# Side-chain changes in a minibinder against a SocA-like Panacea domain

The binder covers a largely helical surface of the antitoxin SocA-like Panacea domain-containing protein from the Patescibacteria group, where aromatic and aliphatic side chains lie among polar and charged ones. It is an 86-residue minibinder that meets this surface mainly through its second helix.

Target sequence: MARPKLLSAQQVAEYFIWKAQVDGKPITNKKLQKLIYYAQAWFVALKKEKLFDEKIEAWIHGPAVREIYLEYKRFGFEPITKKIDGGTFNSISSDKIEHMENVWNVYGAYDGQYLEYLTHSEDPWKKARVGIEAHIGTDKEISIKDMFDFYSKLKLSADNVRHR

Starting binder sequence: RRRRRLERAARRLRRALARLKAALDKARAALRRVESSSSDDDDEEKQKLKEKIERAIEALEFKLVITYSMLERAEERLRRRRRRRR

Predicted complex (target, then binder):
Amino acid sequence: MARPKLLSAQQVAEYFIWKAQVDGKPITNKKLQKLIYYAQAWFVALKKEKLFDEKIEAWIHGPAVREIYLEYKRFGFEPITKKIDGGTFNSISSDKIEHMENVWNVYGAYDGQYLEYLTHSEDPWKKARVGIEAHIGTDKEISIKDMFDFYSKLKLSADNVRHR
Amino acid sequence: RRRRRLERAARRLRRALARLKAALDKARAALRRVESSSSDDDDEEKQKLKEKIERAIEALEFKLVITYSMLERAEERLRRRRRRRR
């Protein structure tokens, strides 16, 4: 069975950096990592497939992709100022672009500190941290299954409230 | 001071949720109107409009799910603060 074309985590990162540039909103490493996480987690829950193949780890400050941390660590805690040409996304299918746009429009309104709080309160990160003290780092992978389970339930709960 | 911010955030989220439900109702009504028009002369344009409305509904549903989740967490934090007080 042929798999759909996966994005790289770097392509997803560049999309959100580009959206930040277009909207004139600074984006830090912490915020970027959380947006990448939510892009994967919701794609898994809604489309039943991964958006990208890189693993997401349960770091102290929330979900993170190591490859993206290494790419952008030179900016420290400051906004990422890498310039992205929007034409680089022309090869990406419209359903994936629309998905990332939806993630940006909801989660992009929040700073990285608030997004960290959200991920800390949600089962996928918490389950990967079971047995690990809060101040102890880990490279443990956040499970795709746990993402699917949690965000699918979240969607069902909201659907039930909507019918009231 | 932090309690007051949490109460204000919850009020903003409740208002946002109400607006999202209203927008979703309007979008669904618009979709039903397009589907009931039954014009063969504009099949391609009708299909494009239908798809545009469907994408808008999906975006609204996604935003509603997240807004609801944030509100529930804010309200649970407020309930915990009230239980810790006598």

All structures and effects on binding described here are computational predictions, not measurements. Each candidate is made from and compared with the incumbent, the best design so far.

## 1. Y68I

With Y68I, predicted affinity is essentially unchanged, and the starting design stays. On helix 2, tyrosine and isoleucine both rest against target Ala158 and Val161, suggesting that this small nonpolar patch does not require an aromatic ring.

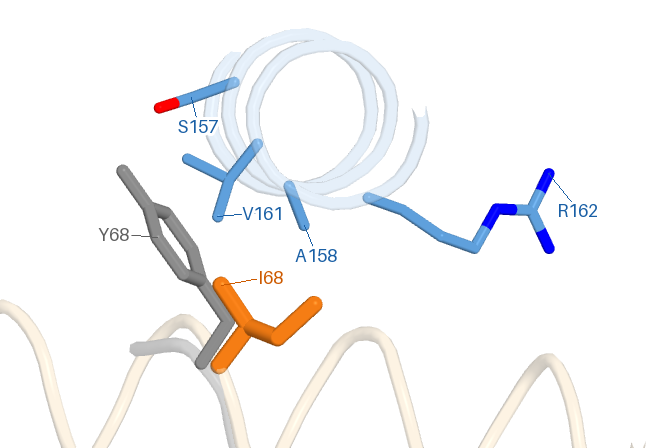
Y68I is shown with the old side chain in gray, the new one in orange, and target Ser157, Ala158, Val161 and Arg162 in blue. Here and below, any dashes link polar atoms that lie close in one sampled model; the text follows the consensus of the predictions, so the two can differ.

## 2. L64P

L64P brings a large predicted loss and is discarded. The helix 2 leucine only grazes target Ala158 and Arg162, and the proline candidate cannot be placed reliably on the target. Proline lacks a backbone amide hydrogen and probably disrupts the main interface helix.

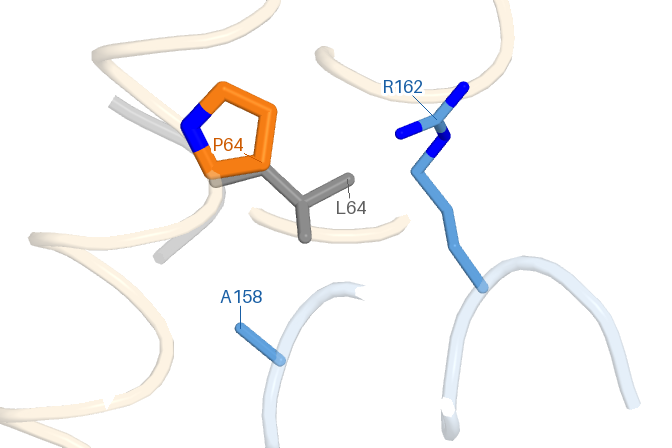
L64P is shown beside target Ala158 and Arg162.

## 3. V65I

The V65I candidate ranks level with the incumbent and is not kept. Either helix 2 side chain touches target Trp42, Leu154, Lys155 and Ala158, so the added carbon finds no new partner. Elsewhere, binder Met70 loses contact with target Leu118.

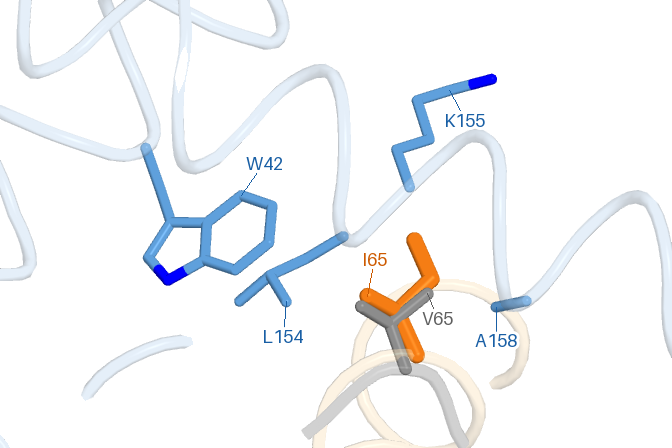
V65I appears with target Trp42, Leu154, Lys155 and Ala158.

## 4. I66V

I66V is predicted to boost binding and is carried forward. Valine retains the isoleucine's contacts from helix 2 to target Trp42, Val106 and Tyr107. These unchanged partners do not explain the gain, although a smaller branched side chain may fit among them more easily.

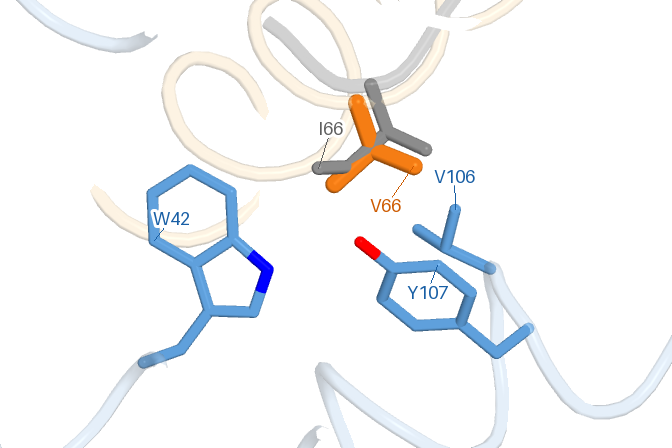
I66V is drawn with target Trp42, Val106 and Tyr107.

## 5. R28K

R28K leaves the ranking about where it is, so arginine stays. On helix 1, either residue places a positive charge near target Arg162, presumably preserving any repulsion. That target arginine gains a contact with binder Leu24 and a salt bridge with binder Glu61, without evident benefit.

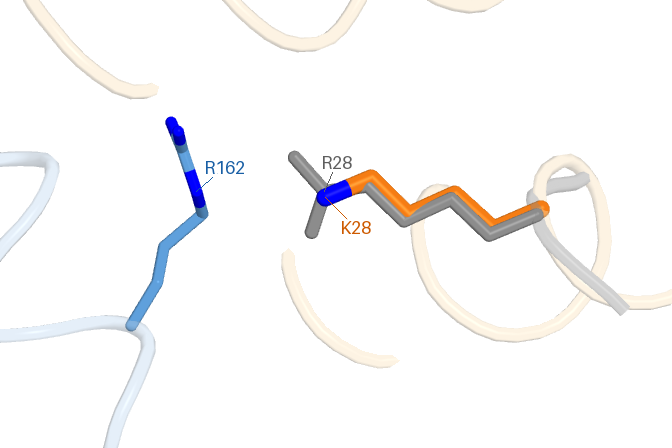
R28K is shown near target Arg162.

## 6. L64R

Predicted affinity rises with L64R, which joins I66V in the incumbent. Where leucine simply lies against target Ala158, arginine donates a hydrogen bond to that residue's backbone and forms a salt bridge with target Asp159. These polar interactions plausibly account for the gain, even though binder Glu61 now sits near the like charge of Asp159. Binder Arg73 also picks up a contact with target Leu118.

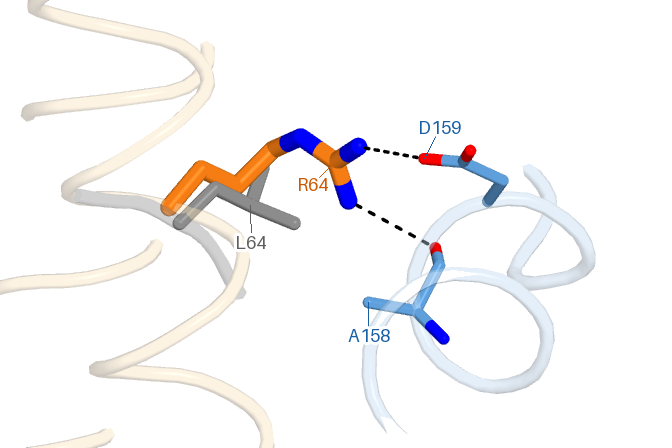
L64R appears beside target Ala158 and Asp159.

## 7. R73V

R73V makes no appreciable difference to predicted binding and is not adopted. The helix 2 arginine touches target Leu118, hydrogen-bonds to Ser121 and forms a salt bridge with Glu122. Valine instead lies against target Tyr117, Leu118 and Ser121. Either nonpolar contact compensates, or the polar bonds contribute little.

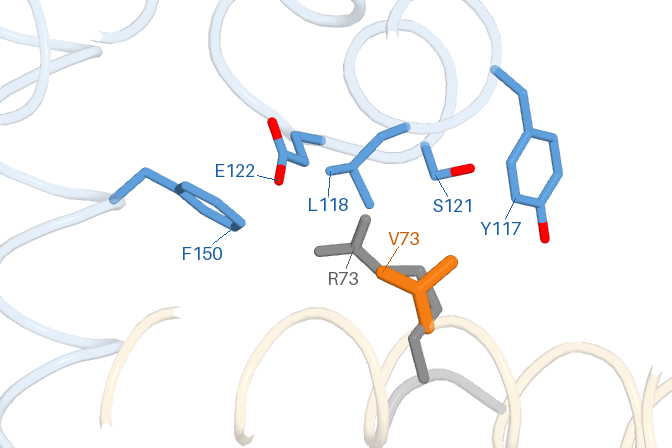
R73V is drawn with target Tyr117, Leu118, Ser121, Glu122 and Phe150.

## 8. V65I

On the L64R+I66V background, V65I again ranks alongside the incumbent, and valine remains. Both side chains contact target Trp42, Lys155 and Ala158. The site appears to accept an extra carbon without rewarding it.

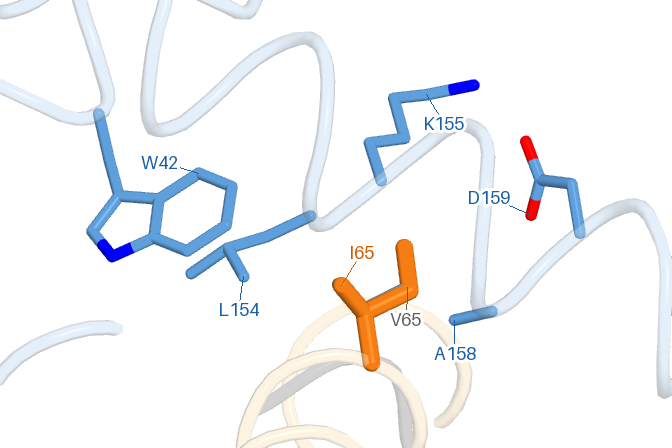
V65I is shown among target Trp42, Leu154, Lys155, Ala158 and Asp159.

## 9. V66M

The V66M candidate ranks far lower and is dropped. Methionine keeps the valine's partners, target Trp42, Val106 and Tyr107, and extends to Asn102 and Val103. Among other shifts, however, binder Phe62 loses target Trp42 and Asn102 and meets Lys47. The longer side chain seems to crowd the neighboring ring out of place, so reaching more target residues need not help.

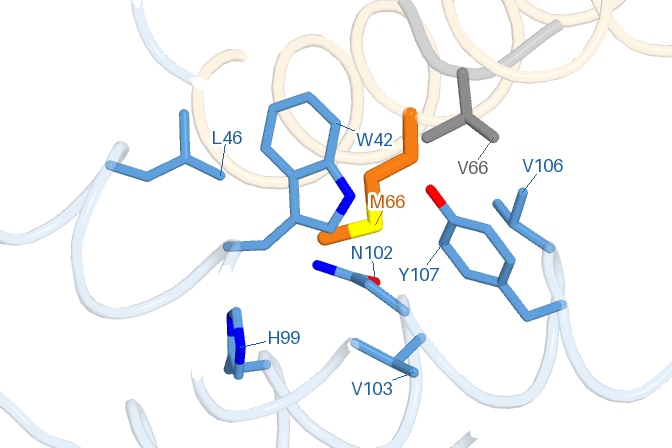
V66M appears with target Trp42, Asn102, Val103, Val106, Tyr107 and nearby residues.

## 10. R73Y

Predicted affinity holds steady with R73Y, and the incumbent stands. Tyrosine touches target Leu118 and Ser121 but lacks the arginine's hydrogen bond and salt bridge, while binder Arg77 loses target Tyr117. Together with R73V, this suggests a position tolerant of quite different chemistries.

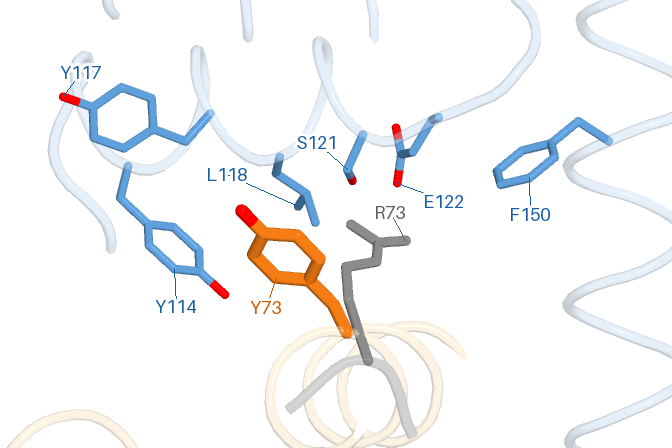
R73Y is shown with target Tyr114, Tyr117, Leu118, Ser121, Glu122 and Phe150.

## 11. F62T

F62T is predicted to diminish binding sharply and is rejected. From helix 2, phenylalanine spans target Trp42, Leu46, Asn102, Val103 and Val106, whereas threonine reaches only Trp42. The small polar residue probably leaves this mostly hydrophobic pocket underfilled. New contacts elsewhere, including a hydrogen bond from binder Lys63 to the backbone of target Asn105, do not compensate.

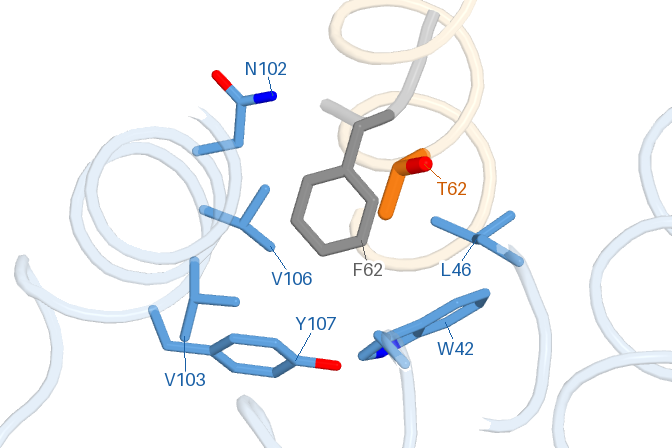
F62T is drawn among target Trp42, Leu46, Asn102, Val103, Val106 and Tyr107.

## 12. F62W

F62W ranks worse, so phenylalanine is retained. Tryptophan keeps all the phenylalanine's partners and adds target Tyr107. However, binder Arg64 loses its hydrogen bond to target Ala158, and binder Arg55 no longer lies against target Glu98. The larger ring may shift the helix, which with F62T suggests a pocket sized for phenylalanine.

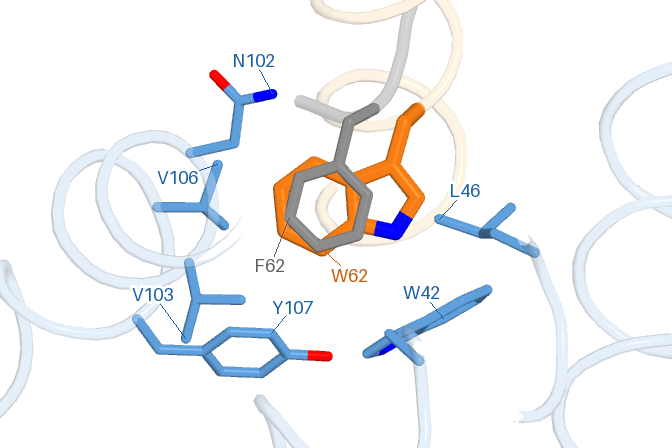
F62W appears among target Trp42, Leu46, Asn102, Val103, Val106 and Tyr107.

## 13. K21L

K21L yields neither a clear predicted gain nor a loss and is left out. The helix 1 lysine scarcely reaches target Val161, while leucine rests against target Arg162. This peripheral contact apparently matters little.

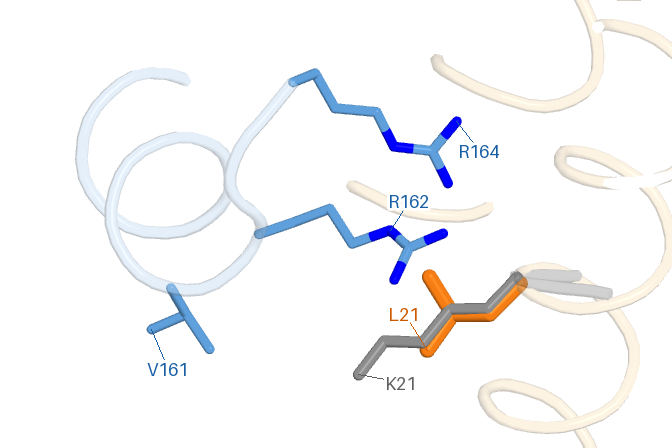
K21L is shown near target Val161, Arg162 and Arg164.

## 14. K63L

With K63L, predicted affinity falls steeply, and lysine stays. Both residues contact target Val106 from helix 2, and leucine adds Asn105, while binder Arg55 loses its packing against target Glu98. These modest differences do not explain so large a loss.

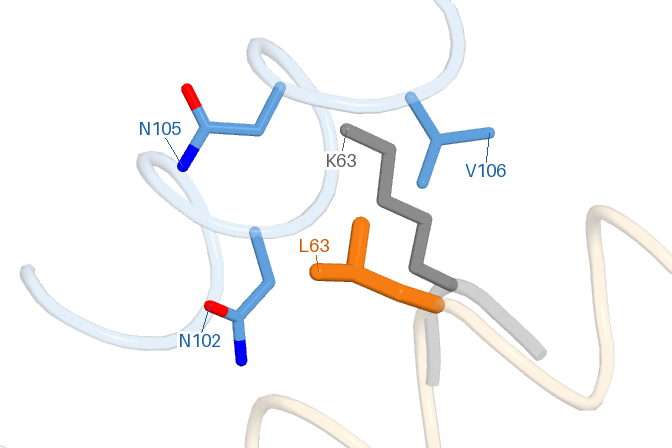
K63L is drawn beside target Asn102, Asn105 and Val106.

## 15. R55K

The R55K candidate ranks about the same and does not replace the incumbent. On helix 2, lysine reproduces the arginine's close contact and salt bridge with target Glu98, so either positive side chain seems to serve.

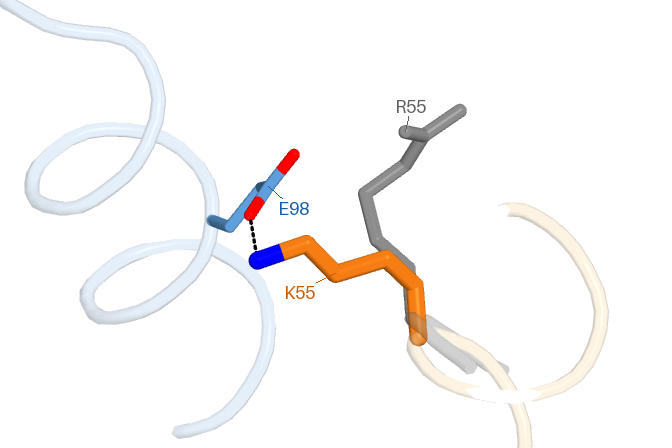
R55K appears next to target Glu98.

## 16. S69H

S69H produces a predicted gain and enters the incumbent. The helix 2 serine touches only target Leu154; histidine keeps that contact and also hydrogen-bonds to target Glu122. Its longer reach and polar ring plausibly let it link the two. Binder Arg73 loses its hydrogen bond to target Ser121 and its packing against Leu118 and Glu122, consistent with those contacts being dispensable.

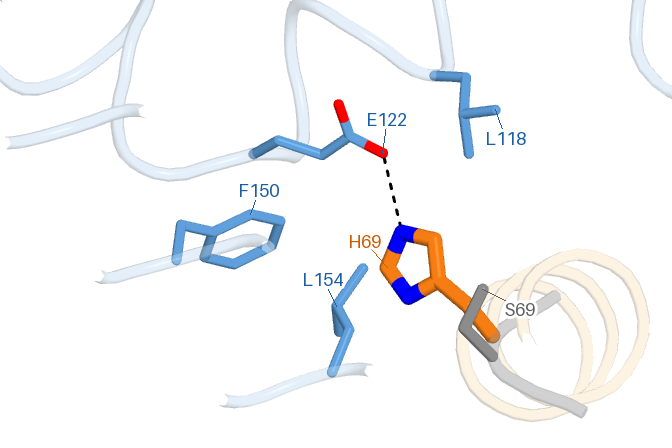
S69H is shown with target Leu118, Glu122, Phe150 and Leu154.

## 17. M70R

M70R ranks lower and is not carried forward. The helix 2 methionine nestles among target Tyr107, Tyr110, Tyr114 and Leu118. Arginine contacts and hydrogen-bonds to Tyr110 and Tyr114 but gives up the other two, and binder Arg64 loses its packing against target Arg162. The site appears to favor nonpolar coverage over a charged hydrogen-bond donor.

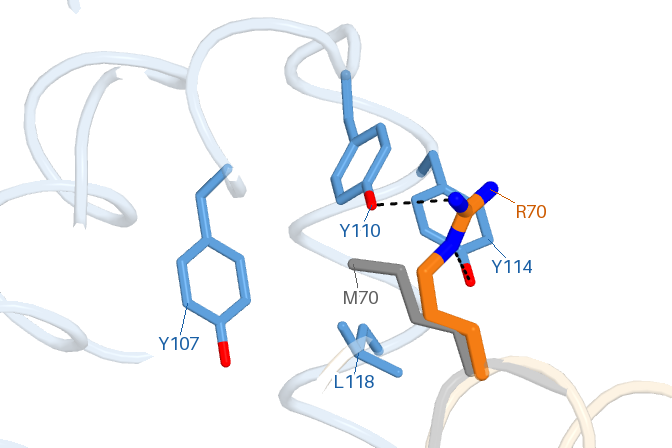
M70R is drawn among target Tyr107, Tyr110, Tyr114 and Leu118.

## Final design

The best design overall is L64R+I66V+S69H, which ranks far higher than the start and has a confidently predicted interface.

Final binder sequence: RRRRRLERAARRLRRALARLKAALDKARAALRRVESSSSDDDDEEKQKLKEKIERAIEALEFKRVVTYHMLERAEERLRRRRRRRR

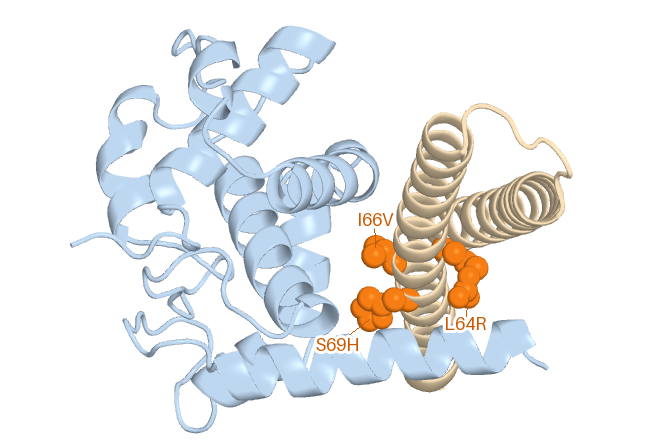
The whole final complex is shown with the target in pale blue, the binder in pale orange, and the L64R+I66V+S69H side chains as orange spheres.

## What the target wants from a binder

The predictions favor an unbroken second helix with a closely fitted nonpolar face. Binder Phe62 and Val66 occupy the region around target Trp42 and Val106, where a single aromatic ring and a small branched residue fare best among those tried. Binder Met70 covers the adjoining target tyrosines and Leu118. Valine or isoleucine serves at binder position 65, and tyrosine or isoleucine at 68.

Around this core, the predictions favor polar side chains that reach specific partners: binder Arg64 for target Asp159 and the Ala158 backbone, and binder His69 for target Glu122. Either arginine or lysine at binder position 55 pairs with target Glu98, and binder positions 21, 28 and 73 tolerate the changes tried.

The models disfavor proline at binder position 64, threonine or tryptophan at 62, methionine at 66 and arginine at 70. They also strongly prefer lysine to leucine at 63, for reasons the contacts leave open.